Mutations in an antibody Fv modelled against a pyridoxamine 5'-phosphate oxidase family protein

The binder covers a glutamate-rich surface formed by a helix and nearby loops of the target, a pyridoxamine 5'-phosphate oxidase family protein from the Terrabacteria group. All structures and binding outcomes here are computed, and none comes from an assay.

Target: MELNVDDFIETVRTEEIMFLATAAGDEVSVRPVSPLMGEGNVVYFYTSKDSRKYRQMKENPVAAFVIGAAGRYQAEGTVRFLGSVFSEENEELNGQYRAKYRGAFEEAAPGEDMESNEFIAFDLKTLKGWIFDTENPEIPIGKGELTFA

Starting Fv: VH: DVQLQESGPSLVKPSQTLSLTCSVTGDSKKKRFRSWIRKFPGNRLEYMGYVGNDEYTYYNPSLKSRISITRDTSKNQYYLDLNSVTTEDTATYYCANFSLNYWGQGTLVTVSA VL: DIVLTQSPATLSVTPGNSVSLSCRASQSGSKLLHWYQQKSHESPRLLIKFVSTLESGIPSRFSGSGSGTDFTLSINSVETEDFGMYFCQQVRGNTVTFGGGTKLEIK

Numbering is sequential along each chain. Binder residues are labelled VH or VL, and unlabelled residues are the target's. Each mutant is built on and compared with the incumbent, the best design so far.

The first mutant is VL K31A. This CDR-L1 lysine rests against Met114 and shares a backbone hydrogen bond with Glu106. The model says the mutation greatly weakens the interface, and it is dropped. No reliable pose emerges. Alanine can still make backbone bonds, so the loss probably lies in the long, charged side chain.

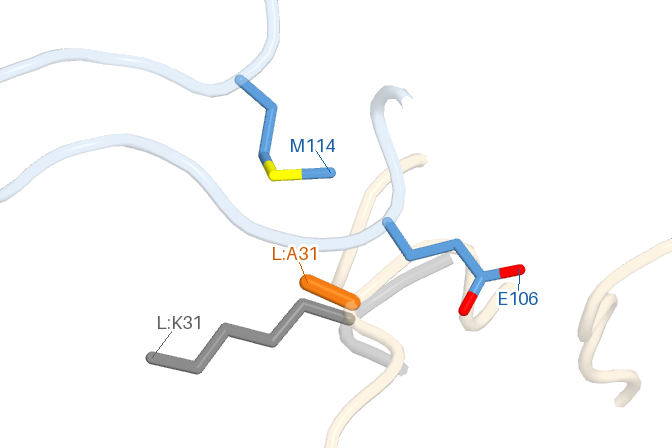
VL K31A with target Glu106 and Met114, showing the old side chain in gray, the new in orange and target residues in blue. These views use one predicted model apiece and draw its polar contacts as dashes; the text follows the consensus of the predictions, so the two can differ.

VH K31F is next paired with VL R92Y. The lysine only grazes Glu92, and the arginine Glu106. This binder is predicted to engage the target far less tightly than the incumbent and is discarded. It has no dependable pose, and such marginal contacts do not explain the loss.

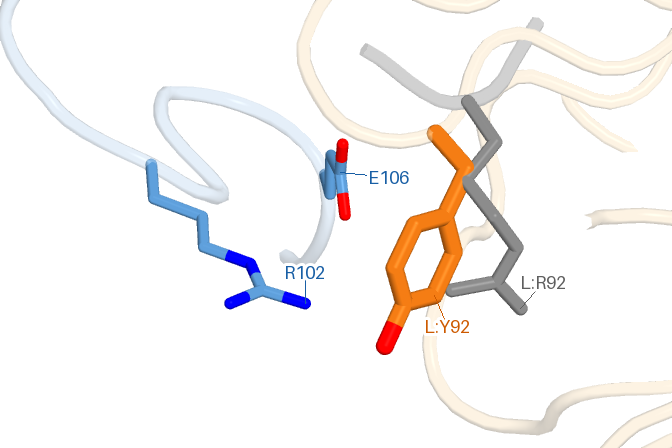
VL R92Y with target Arg102 and Glu106.

VH R32N and VH Y56E follow. VH Arg32 contacts Glu88 and forms a salt bridge with Glu89, while VH Tyr56 lies against Gly95 and Gln96. Predicted binding is much worse, and the incumbent stays. The model finds no convincing pose. Both changes make the binder more negative opposite an acidic surface, but their effects cannot be separated.

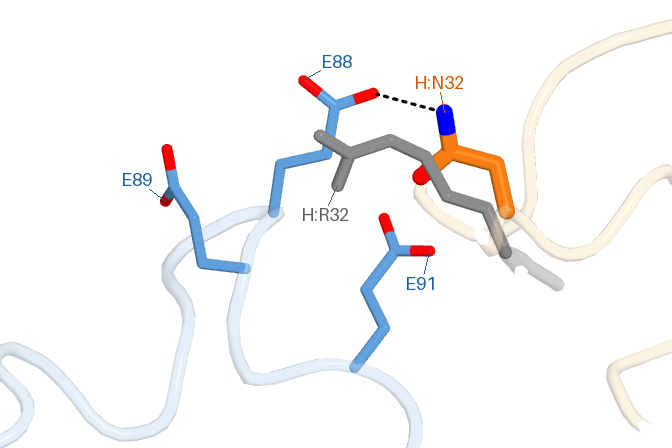
VH R32N with target Glu88, Glu89 and Glu91.

VH N101R alters a CDR-H3 residue with no stable target contact. Computed binding is steady, and the mutation is not kept. The arginine also finds no partner, suggesting that positive charge alone does little here.

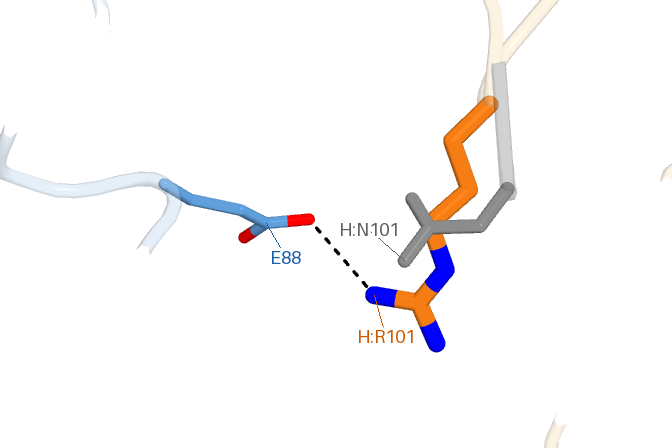
VH N101R with target Glu88.

VH S99F replaces a CDR-H3 serine that just reaches Phe86 and Glu91. The model says it strengthens the interface, and this mutant becomes the incumbent. The ring packs against Phe86, Glu91 and Asn94, and neighbouring VH Phe98 gains contact with Arg98. Phenylalanine probably fills space that serine leaves open.

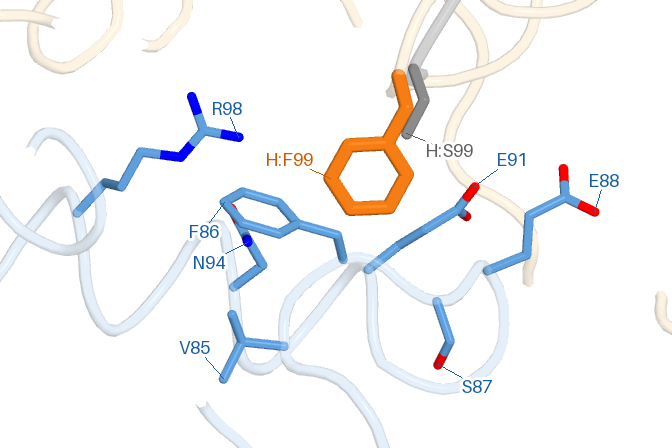
VH S99F with target residues including Phe86, Glu91 and Asn94.

VH R32S removes the CDR-H1 arginine that contacts Glu88 and pairs with Glu89. The mutant is expected to bind about as tightly as the incumbent and is set aside. Serine hydrogen-bonds to Glu91 instead, so the salt bridge appears replaceable.

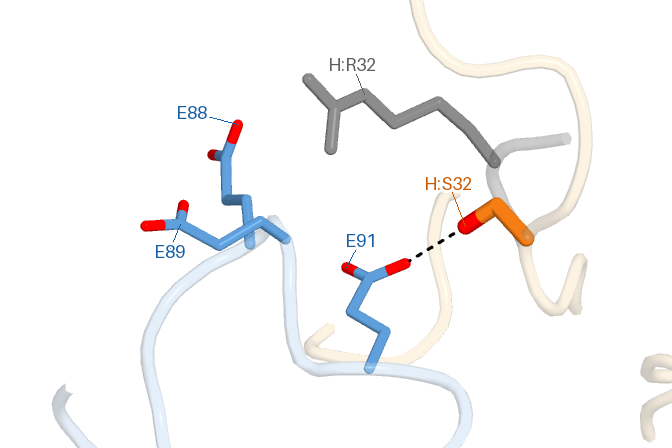
VH R32S with target Glu88, Glu89 and Glu91.

VL L32F changes a CDR-L1 leucine seated among Phe86, Phe105, Glu106 and Met114. Modelled binding is far worse than the incumbent's, and leucine stays. Phenylalanine touches the same four residues, so the contacts do not explain the result. A rigid ring may fit this space poorly.

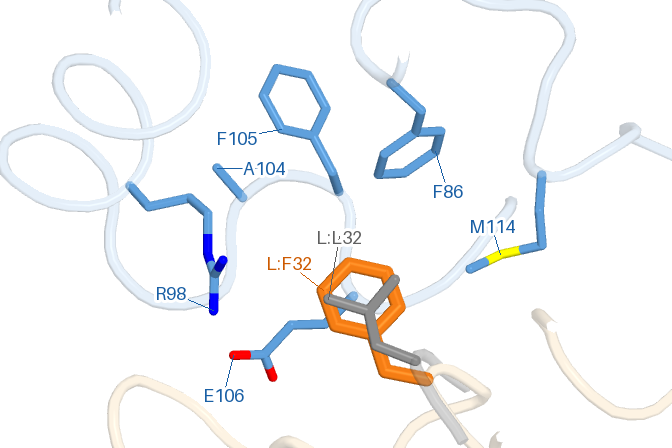
VL L32F with target residues including Phe86, Phe105, Glu106 and Met114.

VH F33Y adds a hydroxyl to a ring lying against Glu91 and Glu92. Predicted binding holds level, and the incumbent stands. Tyrosine keeps that packing and the backbone hydrogen bond to Glu91, while its hydroxyl apparently adds nothing.

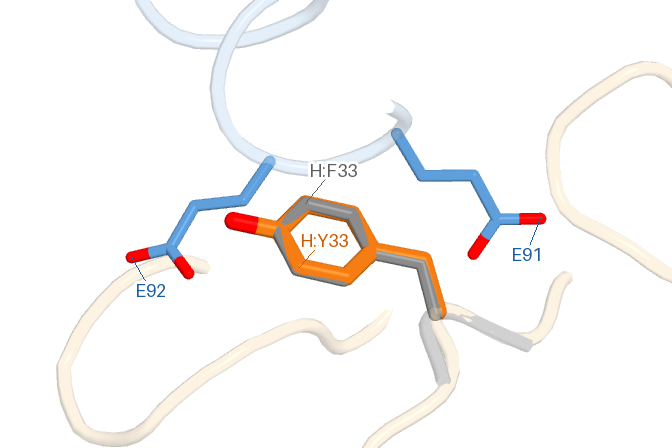
VH F33Y with target Glu91 and Glu92.

VL G29L is combined with VL L32I. The glycine brushes Glu106 and Glu107, and the leucine has the four partners just described. The model says the pair weakens the interface, and it is dropped. VL Leu29 makes little contact, and VL Ile32 retains only Glu106. Branching near the backbone may keep isoleucine from the hydrophobic residues, although losing glycine could also matter.

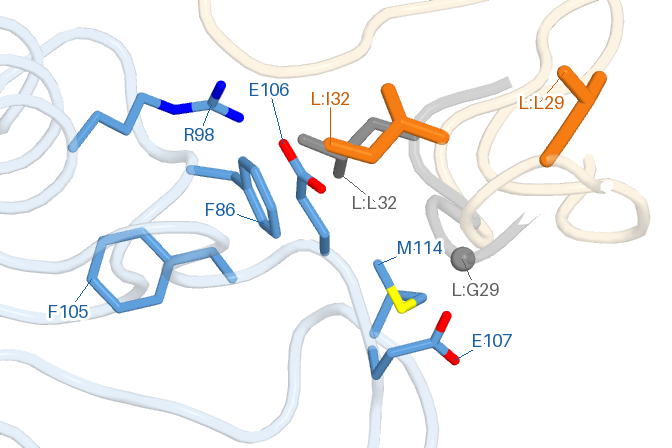
VL L32I and VL G29L with target residues including Phe86, Phe105, Glu106, Glu107 and Met114.

VL S30R and VL G93N both alter neighbours of Glu106, which the serine packs against and the glycine bonds through its backbone. Predicted engagement matches the incumbent's, and neither is kept. The arginine forms a salt bridge with Glu107, and the asparagine adds a backbone bond to Arg102. VH Arg32 loses its bridge to Glu89, which may offset these gains.

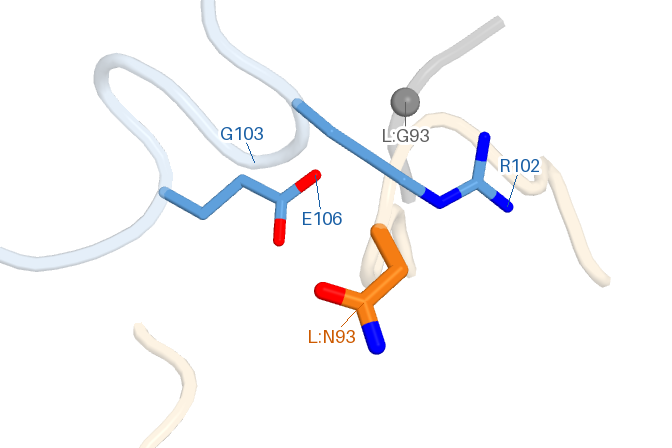
VL G93N with target Arg102, Gly103 and Glu106.

VH F99Q with VL S30R replaces the ring on Phe86, Glu91 and Asn94 and the serine on Glu106. Computed binding is far worse, with no trustworthy pose, and the incumbent remains. Since VL S30R was tolerated in the previous pair, loss of the ring is the likelier cause.

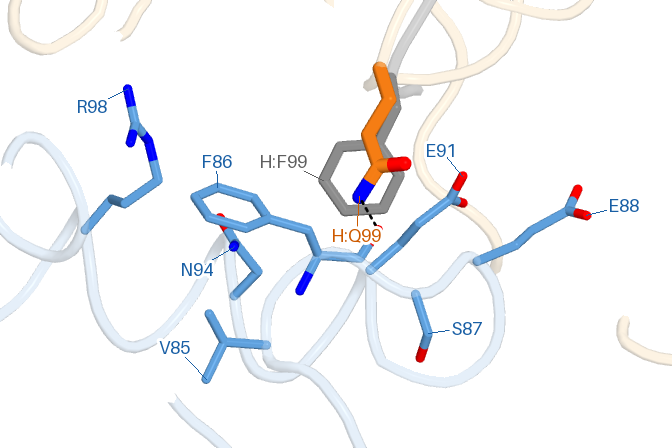
VH F99Q with target residues including Phe86, Glu91 and Asn94.

VH Y56E and VL S30D replace the CDR-H2 tyrosine on Gln96 and the serine on Glu106. Predicted binding is much lower, and the pair is rejected. The new glutamate lies near Glu92 and the aspartate against Glu106. Repulsion is plausible at both sites, though neither mutation is tested alone.

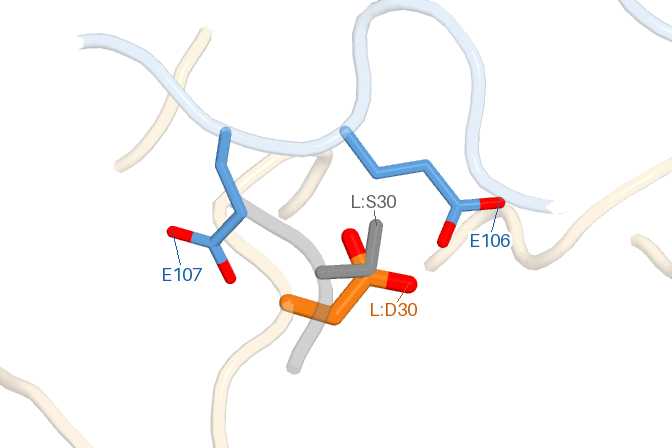
VL S30D with target Glu106 and Glu107.

VL L32M returns to the leucine among Phe86, Phe105, Glu106 and Met114. The model says the interface stays intact, and leucine is retained. Methionine keeps all these partners except Met114. Its flexible chain, similar in size to leucine, may adapt where a ring cannot.

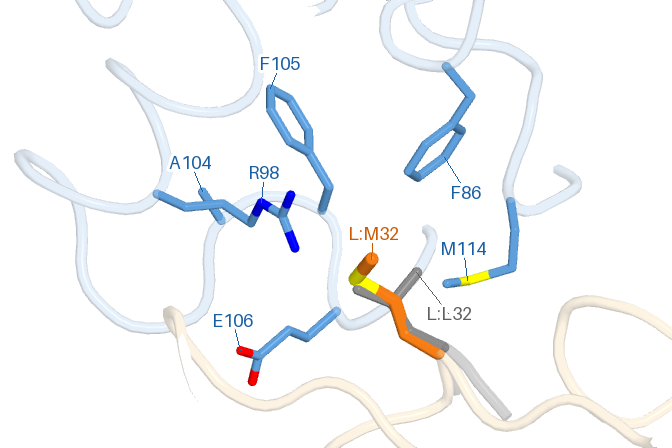
VL L32M with target residues including Phe86, Phe105, Glu106 and Met114.

VL R92Y and VL G93D change adjacent CDR-L3 residues, an arginine grazing Glu106 and a glycine bonded to it through the backbone. This binder is predicted to engage the target more tightly and becomes the incumbent. The aspartate keeps the backbone bond and forms a salt bridge with Arg102, while VL Asn94 gains hydrogen bonds to the backbone of Arg98 and Gly103. The tyrosine makes little contact. Charge pairing is an attractive explanation, but neither mutation is isolated.

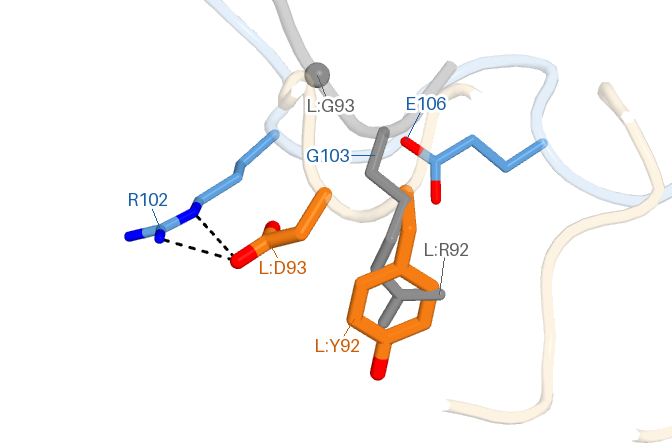
VL G93D and VL R92Y with target Arg102, Gly103 and Glu106.

VH F99N again removes the ring from Phe86, Glu91 and Asn94. Modelled binding is far worse than the new incumbent's, so phenylalanine stays. Asparagine touches Glu91 and hydrogen-bonds to the Phe86 backbone, but no longer packs against Phe86 or Asn94. A polar bond seems a poor substitute for that packing.

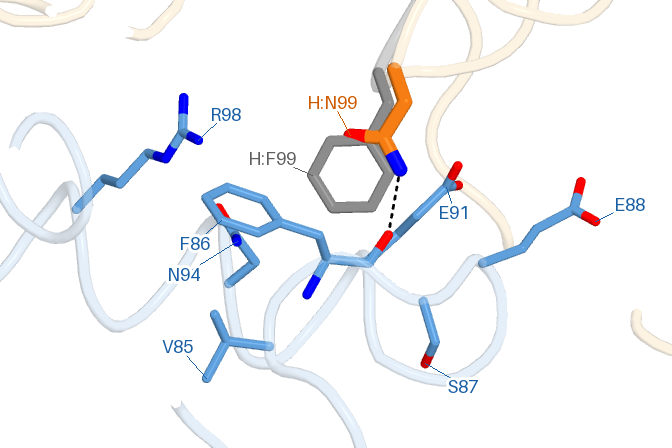
VH F99N with target residues including Phe86, Glu91 and Asn94.

VH K31F is paired with VL V91T. The lysine now has no lasting contact, and the valine skims Arg98 and Glu106. Predicted binding is steady, and the incumbent is unchanged. Phenylalanine packs against Glu88 and Glu91, threonine stays peripheral, and VL Leu32 loses Phe105, so gains and losses may cancel. Both mutations of the second mutant thus prove tolerable in other combinations, leaving its result unexplained.

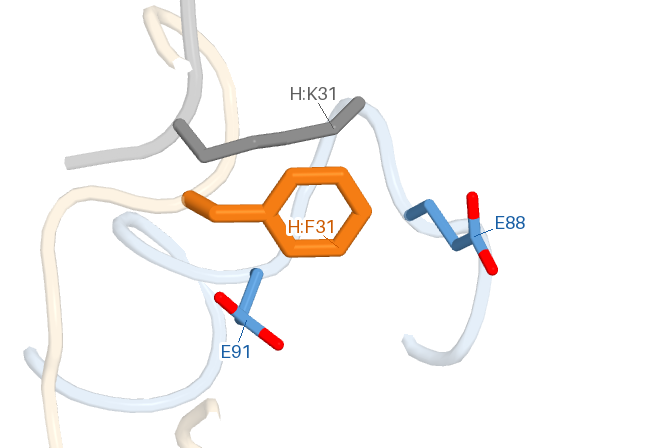
VH K31F with target Glu88 and Glu91.

The best design carries VH S99F, VL R92Y and VL G93D. It is predicted to bind far better than the starting Fv, with moderate confidence in the modelled interface.

Best design: VH: DVQLQESGPSLVKPSQTLSLTCSVTGDSKKKRFRSWIRKFPGNRLEYMGYVGNDEYTYYNPSLKSRISITRDTSKNQYYLDLNSVTTEDTATYYCANFFLNYWGQGTLVTVSA VL: DIVLTQSPATLSVTPGNSVSLSCRASQSGSKLLHWYQQKSHESPRLLIKFVSTLESGIPSRFSGSGSGTDFTLSINSVETEDFGMYFCQQVYDNTVTFGGGTKLEIK

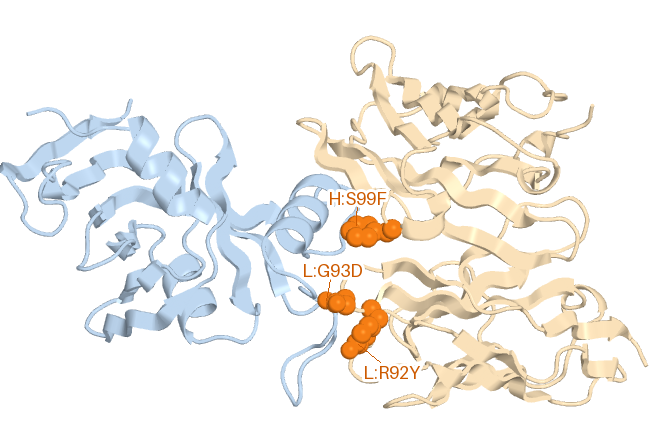
The whole final complex, with the target pale blue, the binder pale orange and side chains that differ from the start as orange spheres.

Against this target, the predictions favor hydrophobic packing around Phe86. VH position 99 is best served by phenylalanine, and VL position 32 by leucine or methionine. VH Phe33, for which tyrosine also serves, joins VH Phe98 and VH Tyr56 along the helix, while VL Phe50 covers Phe86 and Met114. The models also favor keeping VL Lys31 beside Met114 and, in combination with VL Tyr92, an aspartate at VL position 93 facing Arg102. Salt bridges from VH Lys29, VH Arg34 and VL Lys49 complete the interface, though none is tested directly, and extra arginines bring no evident gain.

The predictions argue against polar amides at VH position 99, alanine at VL position 31 and phenylalanine at VL position 32. Paired mutations also suggest avoiding isoleucine at that last position, and acidic side chains at VH position 56 and VL position 30, where they face the target's glutamates.